# Side-chain replacements in a minibinder against a Paenibacillus immunity protein

The target was immunity protein 50 of a polymorphic toxin system from Paenibacillus.

Target sequence: MNITFTYKRTNKIIEGTLIYRKEDHSFDFEPMRSSDFTILIGYLNITFDSHTRAARQIWGLNSYDSWQHKTLQKTVSFKGDLLLDASIKIESGEAERIIEVDTWSTFYDKQSGWICIGHPECHLAEIAIEFASSTIAILENYTLKAIWLKPHFVT

Starting minibinder sequence: MKELIEEVKDALENSDNAESRREFYRLKKSLGEEYKSNKKELSDEDVKEFFALMPQLMEKIAQ

Modelled complex:
Amino acid sequence: MNITFTYKRTNKIIEGTLIYRKEDHSFDFEPMRSSDFTILIGYLNITFDSHTRAARQIWGLNSYDSWQHKTLQKTVSFKGDLLLDASIKIESGEAERIIEVDTWSTFYDKQSGWICIGHPECHLAEIAIEFASSTIAILENYTLKAIWLKPHFVT
Amino acid sequence: MKELIEEVKDALENSDNAESRREFYRLKKSLGEEYKSNKKELSDEDVKEFFALMPQLMEKIAQ
Repeated sequence: MNITFTYKRTNKIIEGTLIYRKEDHSFDFEPMRSSDFTILIGYLNITFDSHTRAARQIWGLNSYDSWQHKTLQKTVSFKGDLLLDASIKIESGEAERIIEVDTWSTFYDKQSGWICIGHPECHLAEIAIEFASSTIAILENYTLKAIWLKPHFVT
Repeated sequence: MKELIEEVKDALENSDNAESRREFYRLKKSLGEEYKSNKKELSDEDVKEFFALMPQLMEKIAQ
């Protein structure tokens, strides 16, 4: 399934704390908001509300053992909603995998604290949506290109 | 993985809201153990089922 997204500029985000737990190799978001379906990037997931079709938070597994160190230049983002495109048929209680995520790498800029999962190169046609605290989706032609995360690290 | 999926189903059926928070983090940690031990052996279908069920525990946590 080719999964596409849209967005809405709202100047609002889901507020909370994005956490990376090194012992568990996992991202968490606290407090978690209710959600009905999931879109998977490997073992990391973006959770969605089925009524609004809006993303809530990211949680799941992404091992720091695989992180490649890189100086990152983050695209300027706006606050808003990441929306699952209306044509995509994913219902409450379902999960779907984004095709091609097996080729995605995770890049970590230790100096800034930012992590990029996917393609870190900045393009003028990109849309960068912060939909939750320290959680940014990058879209190009309605397709997810990367997720940028700045977690609070714990052991 | 199939045992872990059954544990999620049990938690959904039997946990109150406070227990659901504990079960969510316990089950996520258990998935991490499966991942570390079995990387390429985890079936796509089982992984999808696990992550389809876990949001329902999050709904209990949010209430």

All structures and binding outcomes described here were predicted by computation, and none was measured.

## 1. Lysine 29 to isoleucine

Changing binder lysine 29 to isoleucine was predicted to impair binding severely relative to the starting design, which remained the template. Lys29 had only grazed the target's Glu23 and Asp24, yet the mutant could not be placed reliably on the target. Such light contacts hardly explained the loss, although a positive charge near two carboxylates may have supplied attraction without close packing.

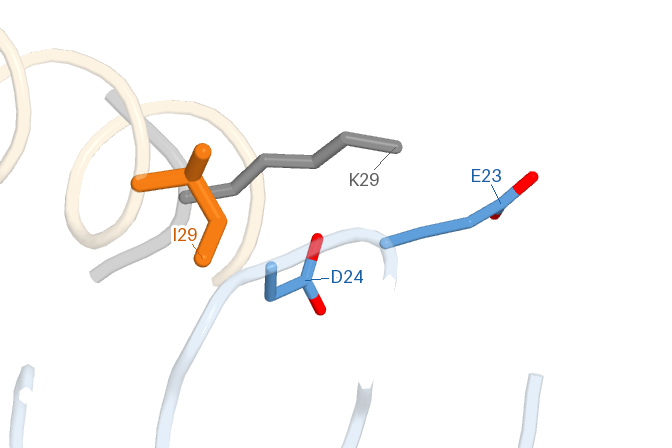
Binder lysine 29 (gray) to isoleucine (orange), with target Glu23 and Asp24 (blue). Dashes in these pictures mark polar contacts in a single prediction; the description keeps to bonds found in a majority of the models.

## 2. Phenylalanine 24 to glutamine and phenylalanine 51 to valine

The mutant combining phenylalanine 24 to glutamine with phenylalanine 51 to valine scored far below the template. Phe24, on the binder's second helix, had rested against target Met32 and Trp59. Phe51, on the third, had contacted target Leu40, Tyr43, Asn45 and Trp59 and made a backbone hydrogen bond to Thr38. No dependable binding mode remained. Removing both rings probably left this largely hydrophobic surface poorly covered, but their contributions could not be separated.

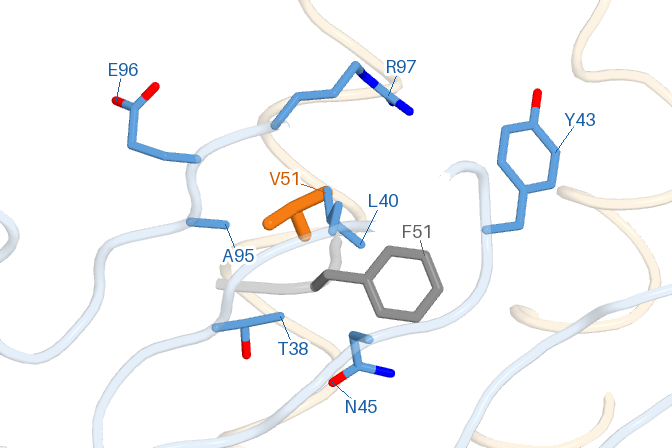
Binder phenylalanine 51 to valine, overlaid on the template's pose, with target Thr38, Leu40, Tyr43 and Asn45.

## 3. Lysine 28 to valine and alanine 52 to aspartate

With lysine 28 changed to valine and alanine 52 to aspartate, the binder came out far behind in the prediction. Lys28 on the second helix, though close to the like charge of target Arg21, had formed a salt bridge with Asp28, hydrogen-bonded to Ser26 and leaned on Trp59. Binder Ala52 had touched target Glu94. The mutant's position on the target was uncertain. Valine could make neither polar bond and aspartate may have repelled Glu94, so either replacement could have been responsible.

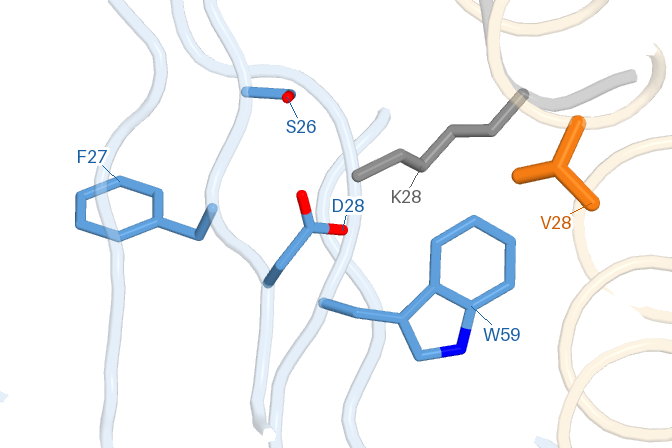
Binder lysine 28 to valine, overlaid on the template's pose, with target Ser26, Phe27, Asp28 and Trp59.

## 4. Phenylalanine 51 to tryptophan

The single replacement of phenylalanine 51 to tryptophan was predicted to impair binding greatly. Where binder Phe51 had nestled among target Leu40, Tyr43, Asn45 and Trp59, the mutant yielded no convincing complex. Aromatic character alone was apparently insufficient, and the larger indole probably did not fit the space.

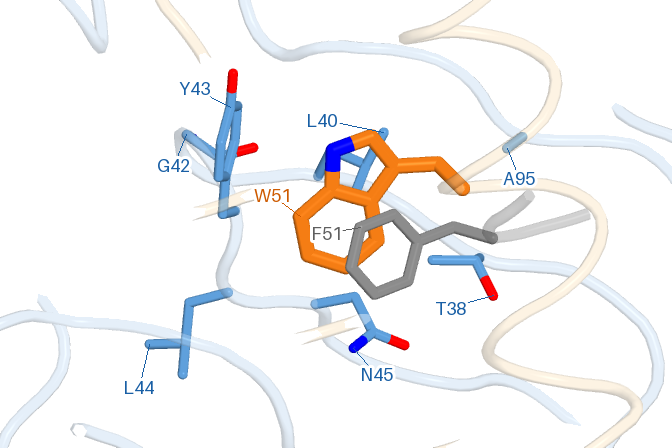
Binder phenylalanine 51 to tryptophan, superimposed on the template's pose, with target Leu40, Gly42, Tyr43 and Asn45.

## 5. Phenylalanine 24 to serine and leucine 31 to phenylalanine

A mutant with two second-helix replacements, phenylalanine 24 to serine and leucine 31 to phenylalanine, scored below the template. Its docking was too uncertain for new contacts to be read. Serine was presumably too small and polar to cover target Met32 and Trp59, while a rigid ring may have crowded the spot where binder Leu31 had met target Leu61.

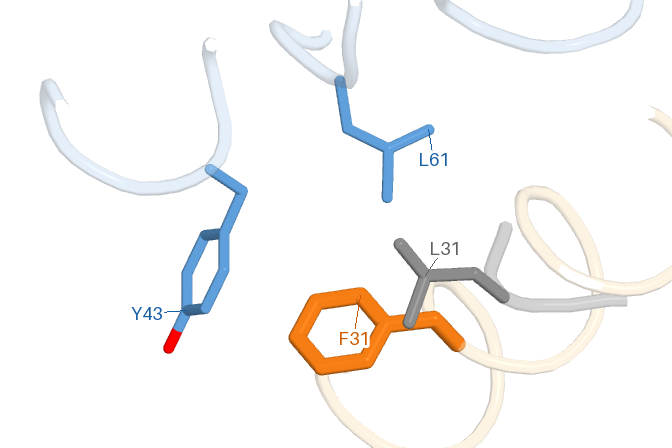
Binder leucine 31 to phenylalanine, with target Tyr43 and Leu61.

## 6. Phenylalanine 24 to tryptophan and phenylalanine 50 to tyrosine

Together, phenylalanine 24 to tryptophan and phenylalanine 50 to tyrosine left the mutant far behind in the prediction. No trustworthy bound structure emerged. Binder Phe50 had made no persistent contact with the target, so any effect of the added hydroxyl may have been on the binder's own fold. Alternatively, tryptophan may have been too bulky beside target Met32 and Trp59.

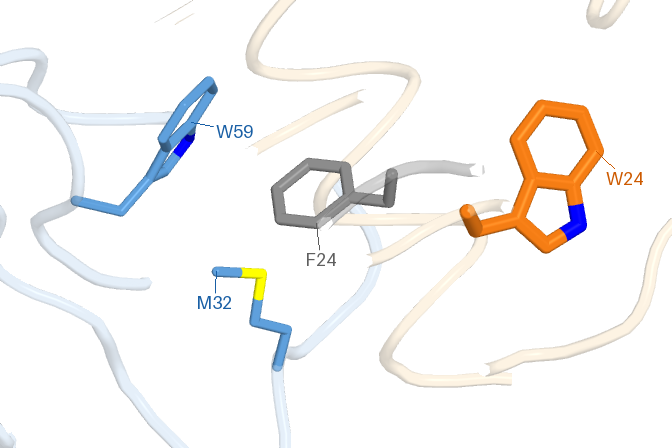
Binder phenylalanine 24 to tryptophan, overlaid on the template's pose, with target Met32 and Trp59.

## 7. Tyrosine 35 to proline and lysine 48 to leucine

The pairing of tyrosine 35 to proline with lysine 48 to leucine scored far below the template. Binder Tyr35 had lain against target Tyr43 and Leu61, and binder Lys48 had formed a salt bridge with target Glu96. The mutant found no well-defined orientation. Proline removed an aromatic ring and could have distorted the second helix, while leucine removed a charge from the third; this mutant did not distinguish the effects.

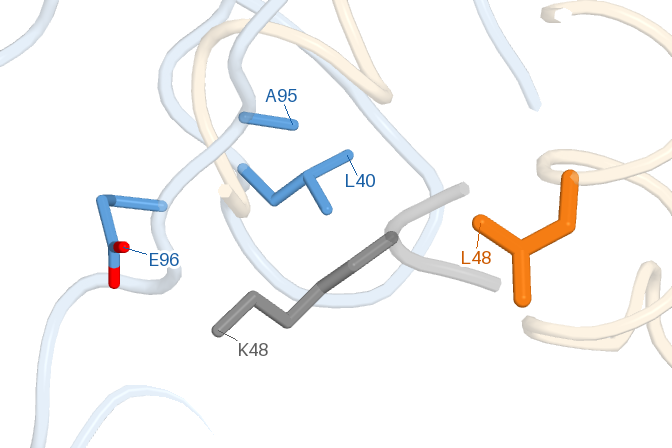
Binder lysine 48 to leucine, superimposed on the template's pose, with target Leu40, Ala95 and Glu96.

## 8. Glutamate 59 to serine

Changing glutamate 59 to serine was predicted to improve binding greatly, and the mutant became the template. On the binder's third helix, Glu59 had simply rested against target Ser34. Serine kept that contact and added hydrogen bonds to Ser34 and the backbone of Ser35. Elsewhere, binder Tyr25 and Ile61 now reached target Met32, and binder Ala62 reached target Arg33. A short side chain able to donate as well as accept hydrogen bonds seemed to let the helix settle closer to this target loop.

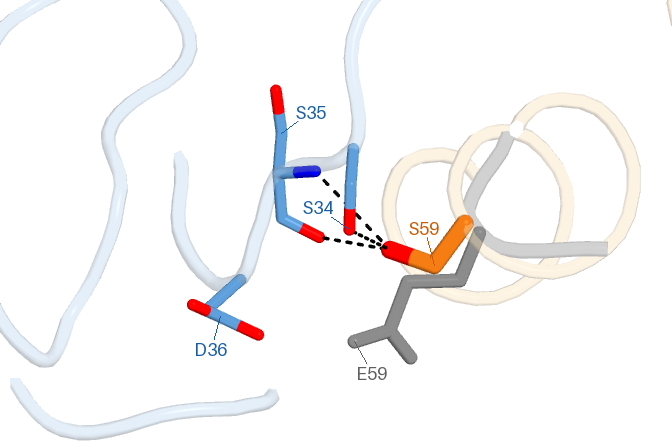
Binder glutamate 59 to serine, with target Ser34, Ser35 and Asp36.

## 9. Leucine 12 to isoleucine and lysine 28 to methionine

The mutant carrying leucine 12 to isoleucine and lysine 28 to methionine scored far below the new template. It could not be positioned with confidence. Leu12, on the binder's first helix, had no lasting contact with the target, though a change there might have disturbed the fold. Methionine preserved much of lysine's length but not the amino group that bonded to target Asp28 and Ser26, a plausible but unisolated cause.

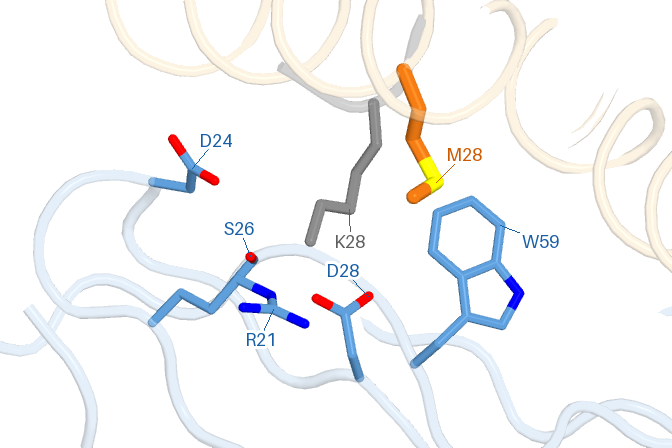
Binder lysine 28 to methionine, overlaid on the template's pose, with target Arg21, Ser26, Asp28 and Trp59.

## 10. Phenylalanine 24 to tyrosine and phenylalanine 51 to glycine

Changing phenylalanine 24 to tyrosine and phenylalanine 51 to glycine was predicted to impair binding severely. The modelled complex was unreliable. Glycine offered no side chain to target Leu40, Tyr43, Asn45 and Trp59, and may also have loosened the third helix. The effect of tyrosine's hydroxyl near target Met32 and Trp59 could not be judged separately.

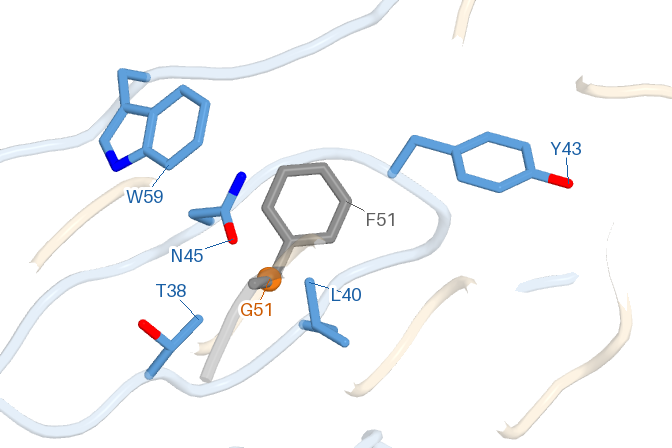
Binder phenylalanine 51 to glycine, with target Thr38, Leu40, Tyr43, Asn45 and Trp59.

## 11. Phenylalanine 24 to tyrosine and isoleucine 61 to leucine

When phenylalanine 24 to tyrosine accompanied isoleucine 61 to leucine, the mutant came out far behind in the prediction. Binder Tyr24 still covered target Met32 and Trp59, but binder Leu61 lost isoleucine's contact with Met32. The binder's Tyr25 and Met58 also parted from target Met32 and Trp59 respectively, and its Ser59 lost the hydrogen bond to Ser34. Two conservative replacements thus appeared to loosen the surrounding interface, with the share of each unknown.

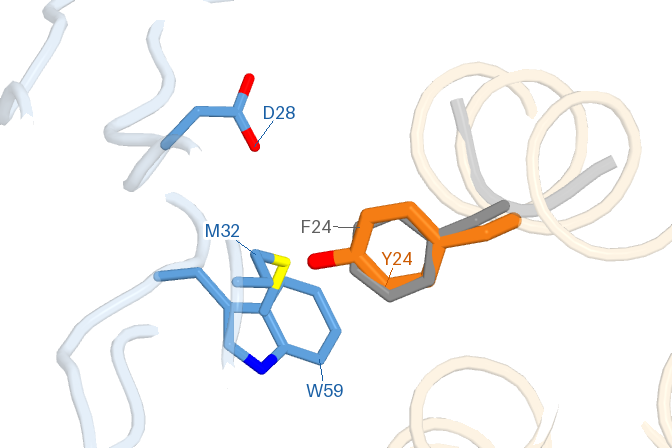
Binder phenylalanine 24 to tyrosine, with target Asp28, Met32 and Trp59.

## 12. Aspartate 44 to glutamate and proline 55 to methionine

A mutant with two third-helix replacements, aspartate 44 to glutamate and proline 55 to methionine, scored above the template, and both were carried forward. Binder Glu44 lay against target Arg97 without the salt bridge that aspartate had made. Whereas Pro55 had touched only target Ser35, methionine extended across Ser35, Asp36, Phe37, Thr38 and Gly93.

Binder Leu31, Lys48 and Ala62 gained contacts with target Tyr43, Ala95 and Met32 respectively, while binder Lys36 left target His25. Fuller packing and the removal of a proline from a helix were plausible reasons for the gain, although neither replacement was tested alone.

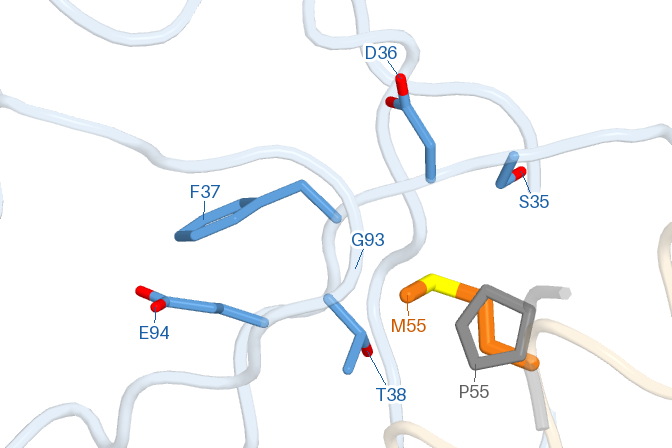
Binder proline 55 to methionine, with target Ser35, Asp36, Phe37, Thr38 and Gly93.

## 13. Lysine 29 to asparagine and alanine 62 to serine

Together, lysine 29 to asparagine and alanine 62 to serine were predicted to impair binding greatly. In this template, binder Lys29 formed a salt bridge with target Glu23, whereas asparagine merely brushed Asp24. Binder Ala62 had fitted against target Met32, Arg33 and Ser34, of which serine retained only Ser34. Binder Lys28 also lost its hydrogen bond to target Ser26. New contacts, including a hydrogen bond from binder Gln56 to the backbone of target Gly93, apparently did not compensate.

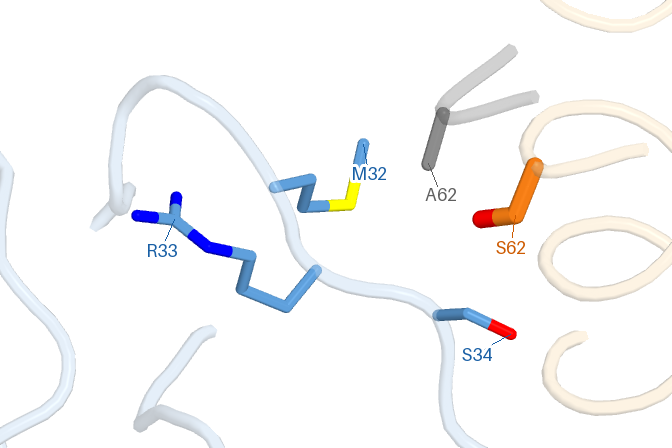
Binder alanine 62 to serine, with target Met32, Arg33 and Ser34.

## 14. Leucine 31 to tryptophan

The leucine 31 to tryptophan mutant came out behind in the prediction. Leucine had touched both Tyr43 and Leu61 of the target, but tryptophan reached only Tyr43. Binder Tyr35 picked up target Leu61 and binder Lys29 gained a salt bridge with target Asp24, while binder Lys28 lost its hold on target Ser26. The bulky ring probably shifted the second helix into a less favorable position.

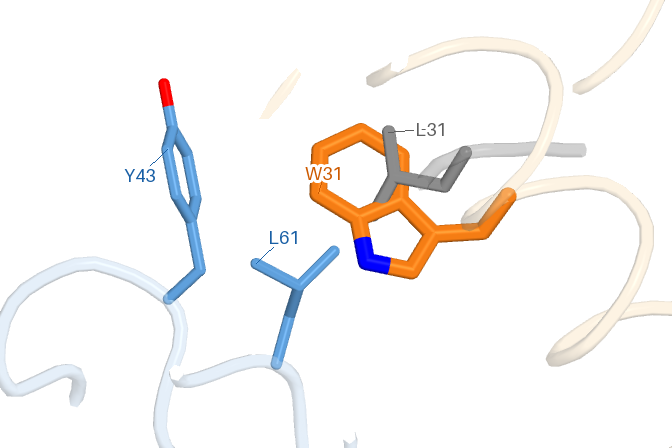
Binder leucine 31 to tryptophan, with target Tyr43 and Leu61.

## 15. Lysine 28 to methionine and alanine 52 to arginine

With lysine 28 changed to methionine and alanine 52 to arginine, the binder scored far below the template. No credible bound arrangement was found. Arginine might in principle have paired with target Glu94, but any such benefit was insufficient, and its bulk may have been a burden. Every mutant lacking binder Lys28 had lost a defined binding mode, which implicated its bonds to target Asp28 and Ser26, though each carried a second replacement.

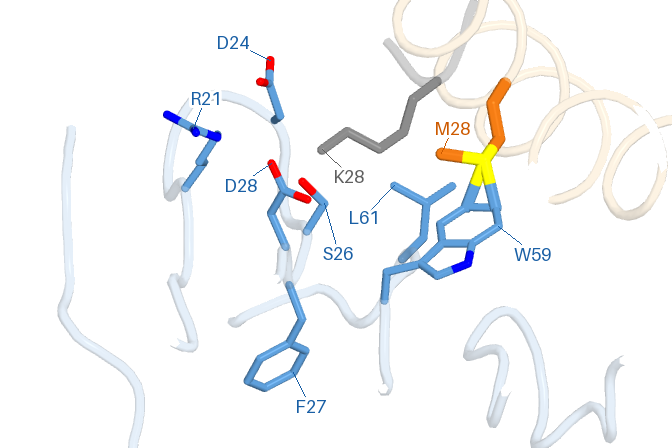
Binder lysine 28 to methionine, with target Arg21, Ser26, Asp28, Trp59 and Leu61.

## 16. Lysine 48 to glutamine

On its own, lysine 48 to glutamine was predicted to impair binding. Lysine had lain along target Ala95 and Glu96, forming a salt bridge with the latter. Glutamine left Glu96, contacted target Leu40 and Ala95, and hydrogen-bonded to the Ala95 backbone. Binder Ser59 also lost its packing against target Ser34. The new interactions seemed a poor exchange for those with Glu96, whether their value lay in charge or in packing.

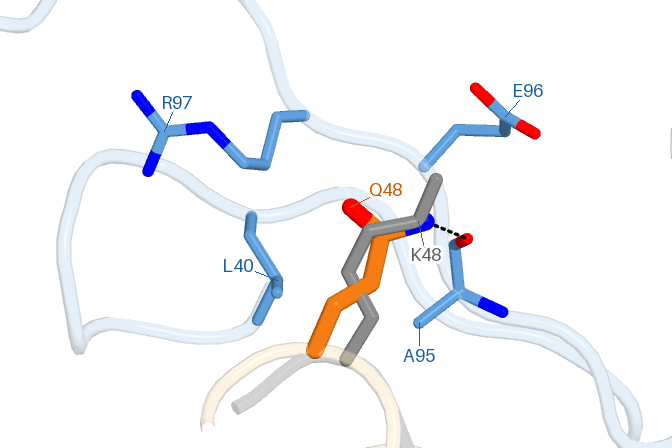
Binder lysine 48 to glutamine, with target Leu40, Ala95, Glu96 and Arg97.

## 17. Lysine 48 to leucine and methionine 58 to arginine

The mutant combining lysine 48 to leucine with methionine 58 to arginine came out ahead in the prediction and became the template. Binder Leu48 gave up the salt bridge but spread across target Ala95, Glu96 and Arg97. Farther along the third helix, Arg58 preserved methionine's contacts with target Met32 and Trp59 while adding hydrogen bonds to Gln57 and the Phe29 backbone. Binder Tyr35 gained contact with target Val101 and a hydrogen bond to Asp102, whereas binder Met55 and Ala62 left target Ser35 and Ser34 respectively.

Arginine's aliphatic stem and polar tip appeared well suited to a hydrophobic patch edged with hydrogen-bond acceptors, but credit belonged to the pair. The result also suggested that proline had been the greater problem in mutant 7, which had shared Leu48.

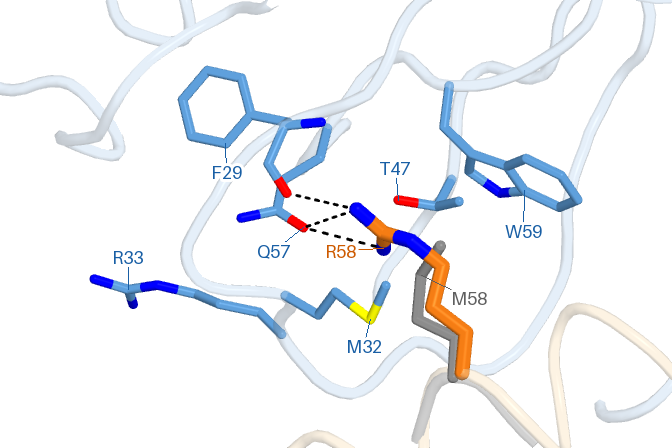
Binder methionine 58 to arginine, with target Phe29, Met32, Gln57 and Trp59.

## 18. Phenylalanine 24 to alanine and methionine 55 to isoleucine

The combination of phenylalanine 24 to alanine and methionine 55 to isoleucine scored far below the template. The prediction left its placement unresolved. Alanine was probably too short to span target Met32 and Trp59, and branched isoleucine may have lacked methionine's reach toward target Asp36, Phe37, Thr38 and Gly93. Neither replacement was kept.

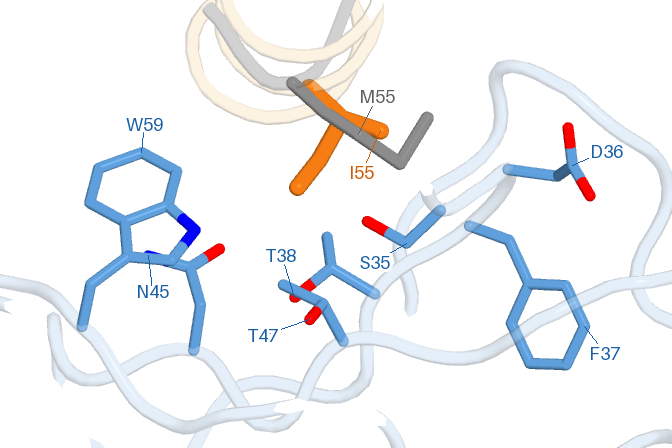
Binder methionine 55 to isoleucine, with target Ser35, Asp36, Phe37 and Thr38.

## The resulting design and the target's preferences

Mutant 17 was the best design overall and scored far above the starting sequence. It carried aspartate 44 to glutamate, lysine 48 to leucine, proline 55 to methionine, methionine 58 to arginine and glutamate 59 to serine, all on the third helix, and its interface was predicted with confidence.

Final minibinder sequence: MKELIEEVKDALENSDNAESRREFYRLKKSLGEEYKSNKKELSEEDVLEFFALMMQLRSKIAQ

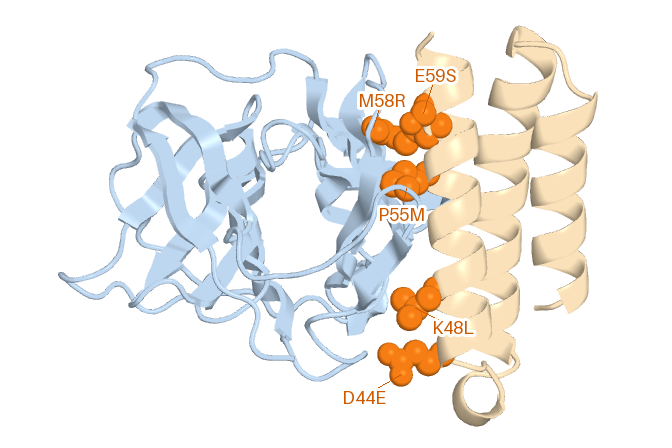
The whole final complex, with the target pale blue, the binder pale orange and the side chains that differ from the start as orange spheres.

The predictions favored a closely fitted hydrophobic center, with binder Phe24 over target Met32 and Trp59, binder Phe51 among target Leu40, Tyr43 and Trp59, and binder Leu31 against target Tyr43 and Leu61. Beside it, they favored positive charges at binder positions 28 and 29, facing target Asp28 and Glu23. The evidence for positions 24 and 28 came only from double mutants.

Along the binder's third helix, the clearest preference was for a small hydrogen-bonding residue, Ser59, against target Ser34 and Ser35. Paired replacements also supported a long, flexible side chain at binder position 55, an arginine that both packed and hydrogen-bonded at 58, and an aliphatic residue at 48.

The predictions disfavored tryptophan at binder position 31 or 51, isoleucine at 29 and glutamine at 48. With less certainty about the cause, they also argued against shrinking Phe51, replacing Phe24 or Lys28, putting proline into the second helix, adding charge at position 52, and altering Ile61 or Ala62 where the binder met target Met32.